# Nanobody substitutions against a Comamonadaceae GAF domain

The starting design was a 115-residue nanobody, modelled with all three CDR loops against a GAF domain-containing protein from Comamonadaceae. Every structure and outcome here was computed, and none was confirmed by experiment.

Target sequence: MSAPQDDPLVAQAYGLLVATADHRGDAALDENVHKVLAVLRSRMKMDVVFVSRFENGQRIFKAVDAAPRTAGHVRPGHGDPLEESWCHRIVNGRLPQYIHDAAPLVESGEAPPSGKGIGTHLSVPVVLSDGQVFGTLCAFAFHVNEDVSLQDVWRLRAVADLIAKRIEPDKA

Starting design: EVQLVESGGGLVQAGESLRLSCAASGSLFNILEMGWYRQPPGKQREGVAAILSDGSTIYAESVKGRFAISKANAKNTVYLQMNSLRPEDTAVYYCKVLRGSRLYWGQGTQVTVSS

In silico complex, binder last:
């Protein structure tokens, strides 16, 4: 595990995702994952935080925590084709994992129009123990968020690793 | 796919320097991240340094100001310059490449720092 023990956010996520003995053995996302998303949204001062999964040529929103005014922008169970999704472009290095202001990228056509209104956007892959990318852990705001920086990529990656452990079957 | 070979490890005294190299072969398109992780004795693997697809760099707080990551695109090689080494830097150092839908690791190179 590559989680930094000194980071209070990552430590809280560890308590919810790993130290809890009772977790599901399938790929389903449970209440403790949702609690972690809420902690991320609050601590990073973002508007939406979600986990997505890549499956069958689609990006599917699996778990979402959103500010009340933004509820409904990203709906659990809803999906888009991979080539139209921000998540897939980011995982393939076609968009940065940290975007200070997404507006110019949408206006230029470099990013899909589904991102209209997004300012700061942060996205990291959720990587399973066999090296396969499950999907992404994403956080964004409908404004430029000066409290988020490039270093938060690894902070978010550490949480994504804990989520991956939560959703994988235990090893024998 | 992608094959990674690390080199440059060894035994050094505290305060000395080492330079690790990671030679990558195979398809290097769509690279999201290249970097170095380490596994200290009896501990879990932890991130050390990375270069992201836009060229920006990230460092673990414990190595910031002492270690420097760089990339030689013409040689498909990533370097980790490790200065002011400490006994707690002792670990197996792994090269990492995240490309599209898959993460790749090297075999690792041992770094041992004696006091």
């Amino acid at each position: 595990m590559s989680a930094p023990q000194d980071d209070p956010l990552v430590a809280q996520a560890y308590g919810l995702l790993v130290a809890t003995a009772d977790h599901r053995g399938d790929a389903a996302l449970d209440e403790n994952v949702h609690k972690v998303l809420a902690v991320l949204r609050s601590r990073m001062k973002m508007d939406v935080v979600f986990v997505s999964r890549f499956e069958n040529g689609q990006r599917i929103f699996k778990a979402v925590d959103a500010a009340p005014r933004t509820a409904g922008h990203v709906r659990p169970g809803h999906g888009d084709p991979l080539e139209e999704s921000w998540c897939h472009r980011i995982v393939n290095g076609r968009l940065p994992q940290y975007i200070h202001d997404a507006a110019p990228l949408v206006e230029s056509g470099e990013a899909p129009p589904s991102g209209k209104g997004i300012g700061t956007h942060l996205s990291v892959p959720v990587v399973l123990s066999d090296g396969q990318v499950f999907g992404t852990l994403c956080a964004f705001a409908f404004h430029v968020n000066e409290d988020v920086s490039l270093q938060d990529v690894w902070r978010l990656r550490a949480v994504a690793d804990l989520i991956a452990k939560r959703i994988e079957p235990d090893k024998a | 796919e992608v094959q990674l070979v690390e080199s440059g490890g060894g035994l050094v005294q505290a305060g000395e320097s080492l330079r690790l190299s990671c030679a990558a072969s195979g398809s290097l398109f769509n690279i999201l991240e290249m970097g170095w992780y380490r596994q200290p004795p009896g501990k879990q693997r932890e991130g050390v340094a990375a270069i992201l697809s836009d060229g920006s760099t990230i460092y673990a707080e414990s190595v910031k100001g002492r270690f420097a990551i760089s990339k030689a695109n013409a040689k498909n090689t990533v370097y980790l310059q490790m200065n002011s080494l400490r006994p707690e830097d002792t670990a197996v150092y792994y090269c990492k490449v995240l490309r599209g839908s898959r993460l790749y690791w090297g075999q690792g190179t041992q770094v041992t720092v004696s006091s």

Numbering runs sequentially along each chain and follows no antibody scheme. In CDR1, L32 rested on target V91, Q97 and P125, and E33 formed a salt bridge with target R157. In CDR2, I58 lay against a target helix at L150, V153 and W154. In CDR3, S101 and L103 made backbone-to-backbone hydrogen bonds with target loop residues V133 and G131, respectively.

Each variant carried substitutions in the incumbent, the best binder design up to that point.

## 1. G100->H/S101->I

G100->H/S101->I, in CDR3, was predicted to be strongly deleterious and was dropped. G100 had only grazed target V91, N92 and V133, while S101 paired with the backbone of target V133. The variant could not be placed reliably, so no new contacts explained the loss.

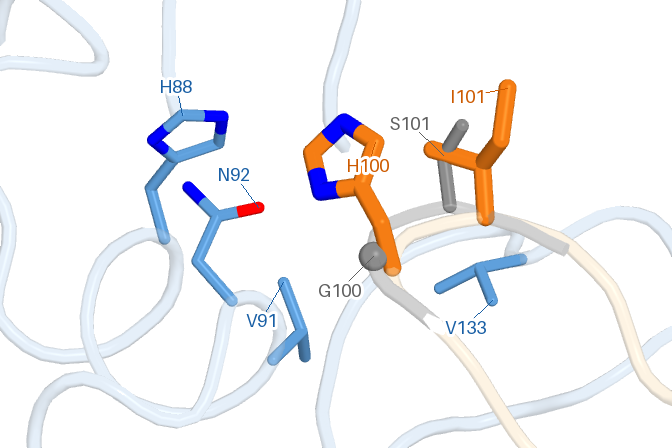
G100->H/S101->I near target H88, V91, N92 and V133, with old side chains gray, new ones orange and target residues blue. These views use one predicted model apiece and draw its polar contacts as dashes; some don't hold up in repeat predictions, and the text doesn't count them.

## 2. S101->L

S101->L was predicted to be beneficial, and this variant became the incumbent. Leucine kept serine's backbone hydrogen bond to target V133 and added packing against target F54, V91 and V133. The gain probably came from covering a hydrophobic patch that serine was too short and polar to use.

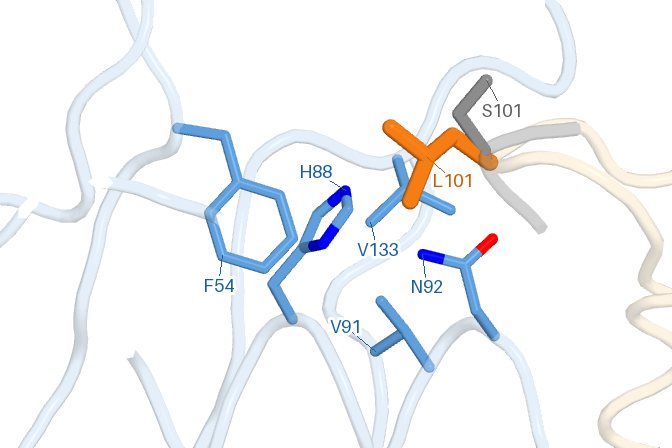
S101->L beside target F54, H88, V91 and V133.

## 3. E33->Q

The CDR1 substitution E33->Q was predicted to be strongly deleterious. Glutamate had formed the salt bridge with target R157, and with glutamine no dependable binding arrangement emerged. Because the two side chains are almost the same size, the negative charge was probably what mattered. The incumbent kept E33.

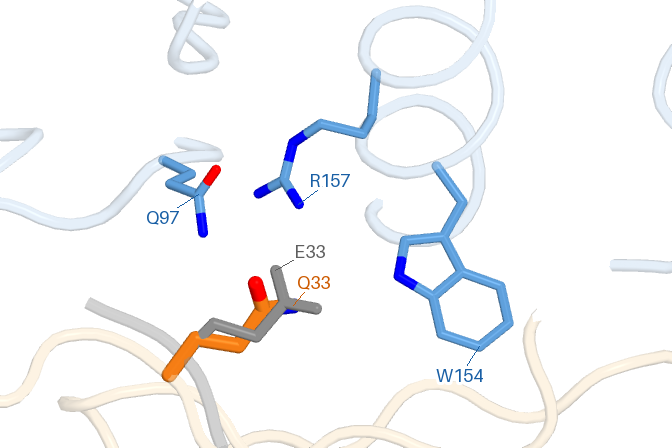
E33->Q laid onto the incumbent's pose, near target Q97, W154 and R157.

## 4. L32->I

Also in CDR1, L32->I was predicted to be deleterious and was not kept. Both isomers touched target V91 and P125, but isoleucine added target N92 and exchanged packing on target Q97 for a backbone hydrogen bond. Branching close to the backbone may have fitted less well, though the contacts gave no clear cause.

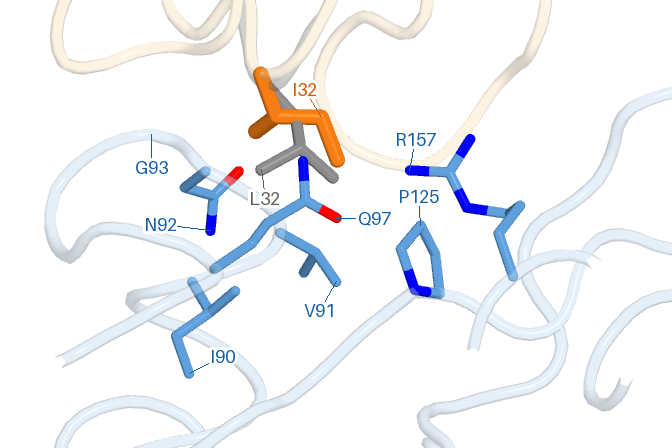
L32->I among target V91, N92, Q97 and P125.

## 5. L52->D/L101->F/R102->P

Together, L52->D/L101->F/R102->P were predicted to be strongly deleterious. In the incumbent, L52 of CDR2 touched target V153, L101 covered the hydrophobic patch, and R102 hydrogen-bonded to the backbone of target D130. The variant had no reliable placement. A charge beside nonpolar surface, a rigid ring or a proline constraining CDR3 could each have contributed.

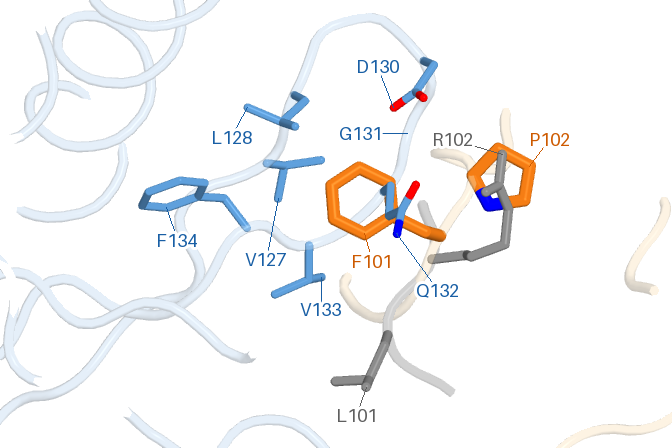
L101->F/R102->P laid onto the incumbent's pose, near target D130, G131, Q132 and V133.

## 6. N30->Y/L32->A/I58->H

The prediction for N30->Y/L32->A/I58->H was strongly deleterious. Position 30 remained marginal, A32 touched target N92 in place of leucine's partners, and H58 retained only W154 on the target helix. The binder shifted, gaining a backbone hydrogen bond from G100 to target N92, while A50, S53 and D54 left target W154, G93 and P96. No one substitution could be blamed for this loosening of CDR2.

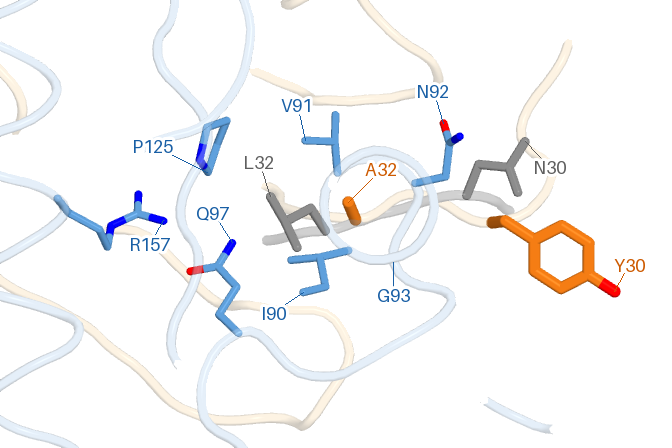
N30->Y/L32->A near target V91, N92, Q97 and P125.

## 7. I31->V/I58->L/R99->K

I31->V/I58->L/R99->K was predicted to be beneficial, and all three substitutions joined L101 in the incumbent. Position 31 only brushed the target, and position 99 made no lasting contact before or after. L58 kept isoleucine's packing on target L150, V153 and W154 and also reached Q151. A better fit to this helix was a plausible explanation, although the variant did not isolate it.

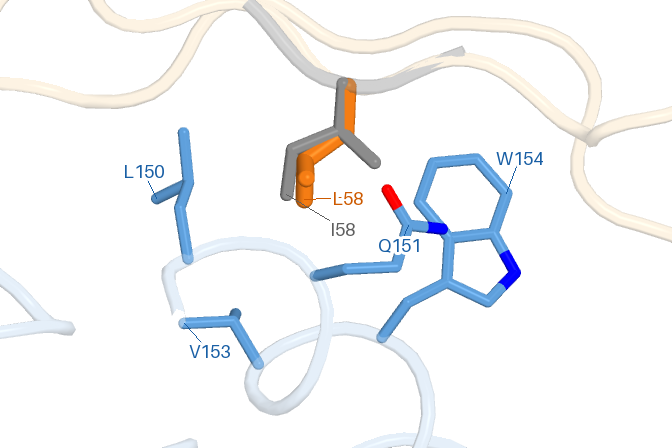
I58->L against target L150, Q151, V153 and W154.

## 8. L32->I/L103->R

The pair L32->I/L103->R was predicted to be strongly deleterious. L32 had touched target I90, V91, Q97 and P125, whereas isoleucine reached only V91. In CDR3, R103 preserved leucine's contacts with target V127 and G131 and added hydrogen bonds to the backbone of target L128 and S129. These apparently failed to offset the lost packing, which included that of S53 and D54 on target G93 and P96.

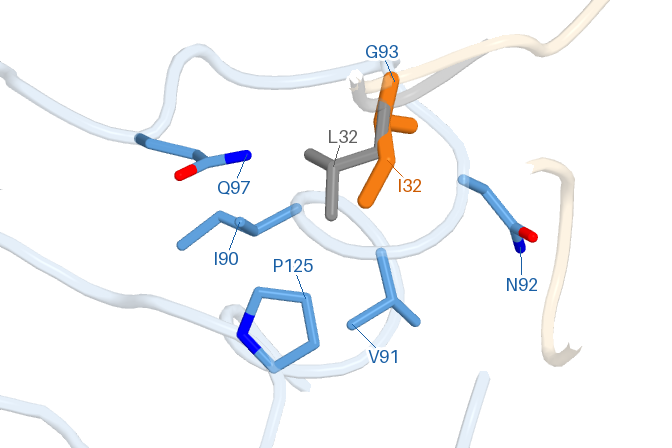
L32->I near target I90, V91, Q97 and P125.

## 9. L52->S/S56->Q/G100->N

For L52->S/S56->Q/G100->N, the predicted effect was strongly deleterious. Serine lost L52's light contact with target Q97, L150 and V153, Q56 stayed on target L150, and N100 newly grazed target N92. Elsewhere, E33 and S53 gained hydrogen bonds to target Q97 and G93, and L101 reached target H88. The contacts therefore did little to explain so large a loss.

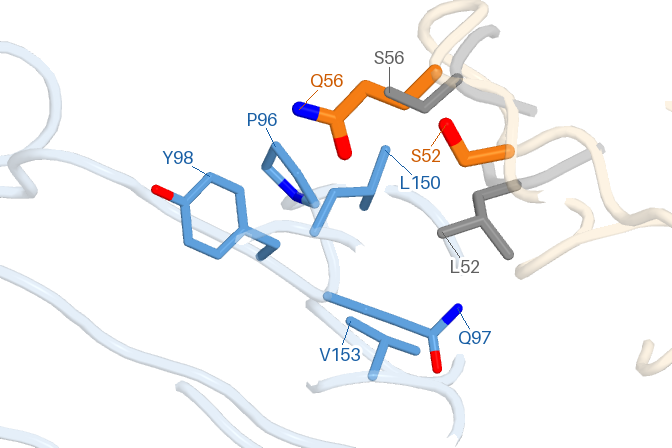
L52->S/S56->Q beside target Q97, L150 and V153.

## 10. S53->E/L58->W/Y59->F

Within CDR2, S53->E/L58->W/Y59->F was predicted to be strongly deleterious. S53 had rested on target G93 and L58 on the target helix, while the Y59 backbone hydrogen-bonded to target Q151. The variant's position on the target was uncertain. Tryptophan may have been too bulky, but its effect could not be separated from the others.

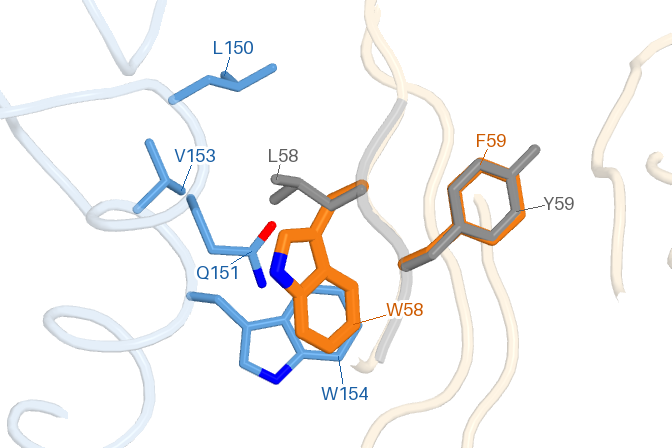
L58->W/Y59->F laid onto the incumbent's pose, with target L150, Q151, V153 and W154.

## 11. S53->E/L103->R

S53->E/L103->R was predicted to be strongly deleterious. E53 traded serine's contact with target G93 for packing on P96 and a hydrogen bond to the Q97 backbone. R103 lost leucine's hold on target V127 and G131, and both L58 and Y59 let go of target Q151. Weakening CDR2 and CDR3 together probably outweighed the new contacts.

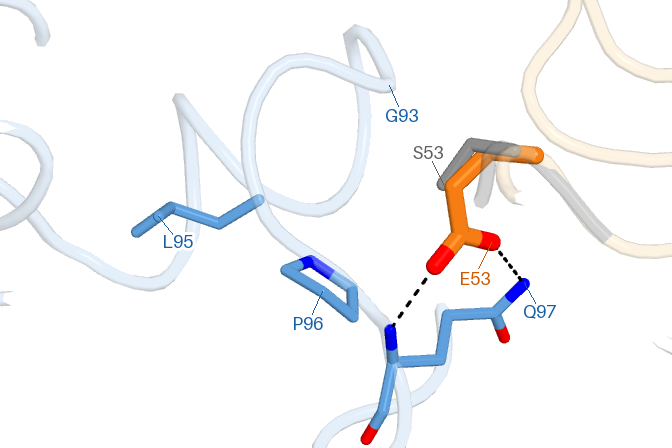
S53->E near target G93, L95, P96 and Q97.

## 12. F29->S/L32->A

In CDR1, F29->S/L32->A was predicted to be beneficial, and both substitutions entered the incumbent. Position 29 had no persistent target contact in either form. A32 kept only target V91, giving up I90, Q97 and P125, and L103 lost its packing on target G131. However, E33 gained a hydrogen bond to target Q97, L52 settled against that same residue, and S53 bonded to the backbone of target L95.

A smaller residue at 32 may have let its neighbours approach more closely. Alanine had also appeared in the deleterious variant 6, so any benefit seemed to depend on context, and a contribution from S29 remained possible.

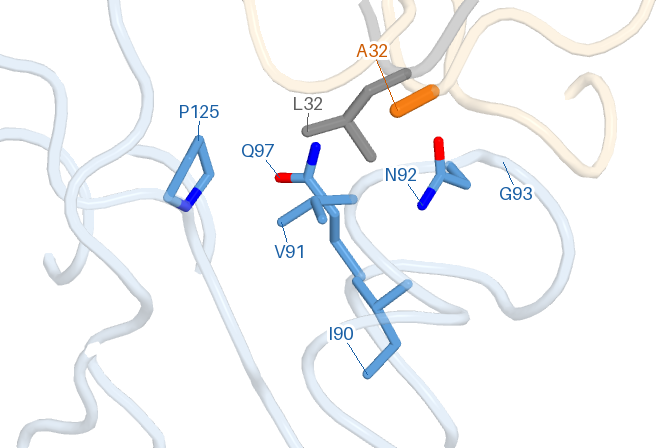
L32->A among target I90, V91, Q97 and P125.

## 13. L52->I/L58->Y/Y59->R

The CDR2 combination L52->I/L58->Y/Y59->R was predicted to be strongly deleterious. The original residues had held target Q97 and the helix from L150 to W154, and their replacements yielded no trustworthy pose. As in variants 6 and 10, a ring at 58 accompanied a large loss, which suggested a poor fit without proving it.

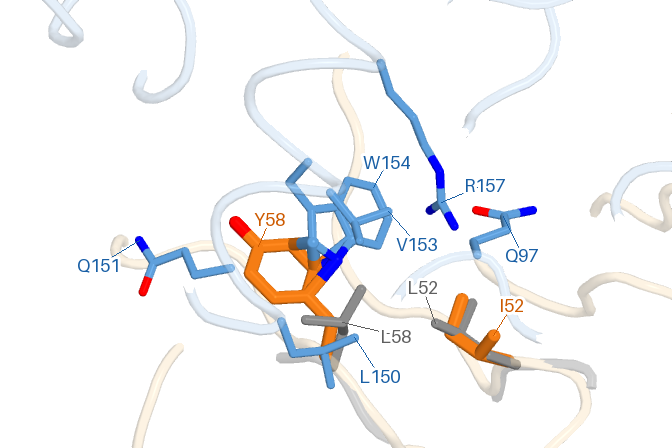
L52->I/L58->Y beside target Q97, L150, Q151, V153 and W154.

## 14. E33->V/Y59->N

E33->V/Y59->N had a strongly deleterious predicted effect. N59 preserved the backbone hydrogen bond to target Q151, which needs no particular side chain. V33 only skimmed target Q97 and R157, losing glutamate's hydrogen bond and salt bridge. Framework Y37 gained a hydrogen bond to target R157, but this apparently could not replace the charge pair, in line with variant 3.

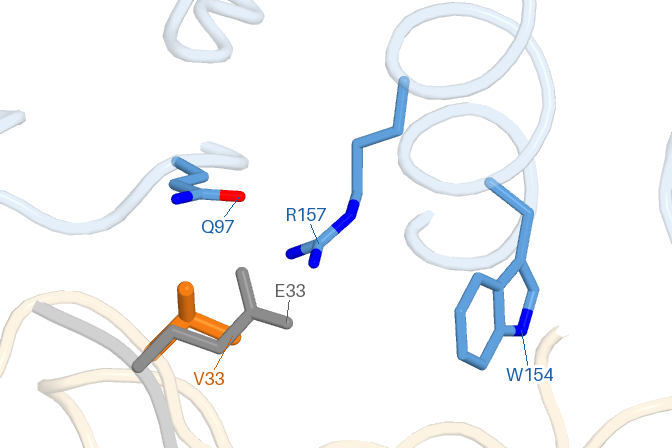
E33->V near target Q97, W154 and R157.

## 15. A32->L/L58->I/L101->S

Restoring three starting residues through A32->L/L58->I/L101->S was predicted to be strongly deleterious. L32 regained its broad packing, but I58 lost target Q151 and S101 lost target F54, H88 and V91. The contacts that E33, L52 and S53 had gained in variant 12 also disappeared, supporting the idea that leucine at 32 held these neighbours away.

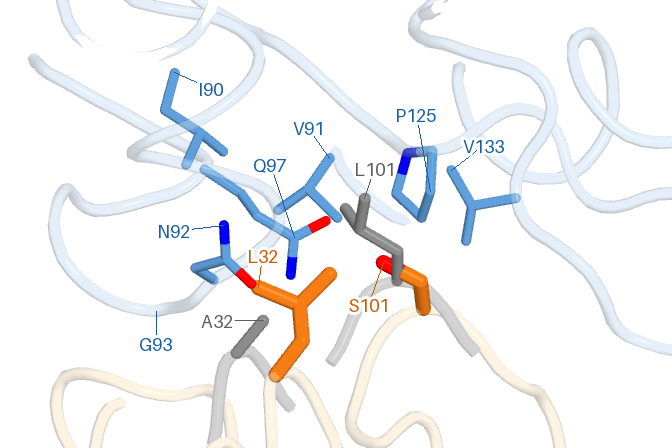
A32->L/L101->S near target I90, V91, Q97, P125 and V133.

## 16. L58->T

On its own, L58->T was predicted to be strongly deleterious. Threonine hydrogen-bonded to target Q151 and stayed on target W154, which binder A60 now also touched, but it no longer reached target L150 or V153. Hydrophobic coverage of this helix appeared to be worth more than an added polar bond.

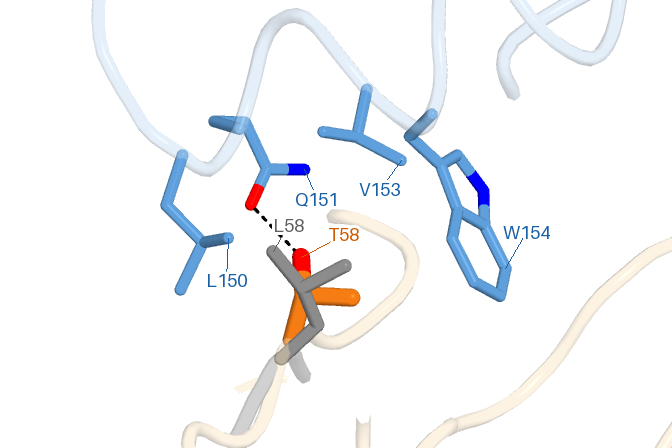
L58->T against target L150, Q151, V153 and W154.

## 17. L52->S

The single substitution L52->S was predicted to be strongly deleterious. Leucine had lain against target Q97 and V153, whereas serine made no stable contact, and the hydrogen bond from S53 moved from the backbone of target L95 to that of G93. Leucine's nonpolar bulk probably helped seat CDR2, which may also partly explain variant 9.

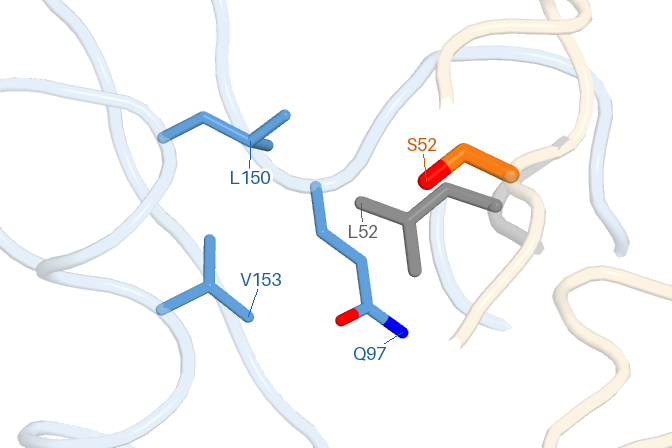
L52->S beside target Q97, L150 and V153.

## 18. L101->Y

In CDR3, L101->Y was predicted to be neutral, so the incumbent kept leucine. Tyrosine maintained the packing on target F54, H88, V91 and V133 and the backbone bond to V133. Its added hydrogen bond to target H88 brought no evident gain, suggesting that covering the patch was what counted.

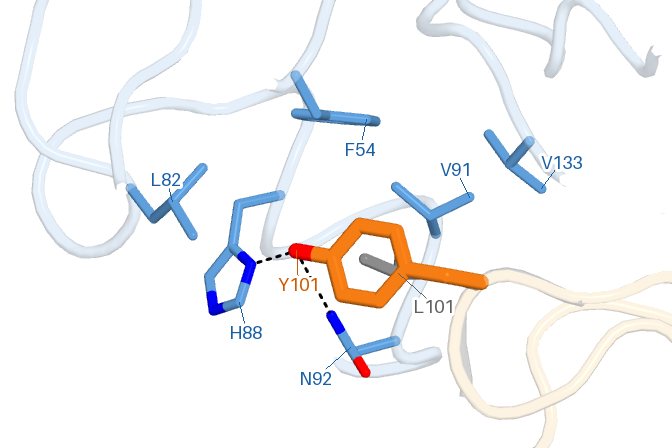
L101->Y among target F54, H88, V91 and V133.

## The resulting design

The best design overall was variant 12, which carried F29->S/I31->V/L32->A/I58->L/R99->K/S101->L. Together these substitutions were predicted to be strongly beneficial relative to the start, and the interface was modelled with moderate confidence.

Final design: EVQLVESGGGLVQAGESLRLSCAASGSLSNVAEMGWYRQPPGKQREGVAAILSDGSTLYAESVKGRFAISKANAKNTVYLQMNSLRPEDTAVYYCKVLKGLRLYWGQGTQVTVSS

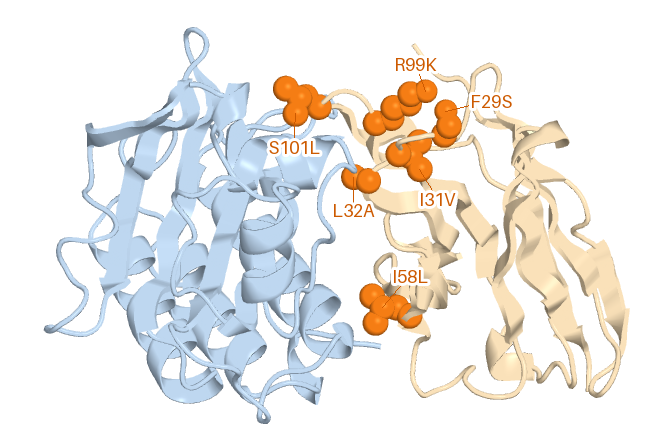
The whole final complex, with the target pale blue, the binder pale orange and side chains that differ from the start as orange spheres.

## What this target wants from a binder

The predictions favored hydrophobic side chains at three binder positions: leucine at 52 against target Q97 and V153, leucine at 58 across the target helix from L150 to W154, and leucine or tyrosine at 101 over target F54, H88, V91 and V133. They also favored a negative charge at 33, opposite target R157. Single substitutions supported each of these preferences.

Around those anchors, the favored design kept backbone hydrogen bonds from Y59, L101 and L103 to target Q151, V133 and G131. Alanine at 32, introduced alongside S29, seemed to leave room for neighbouring contacts.

The predictions argued against removing the charge at 33, placing small polar residues at 52 or 58, and using isoleucine at 32. Rings at 58, glutamate at 53, arginine at 103 and replacements for G100 were also suspect, though they were tried only in combinations. Extra hydrogen bonds generally did not make up for a lost anchor.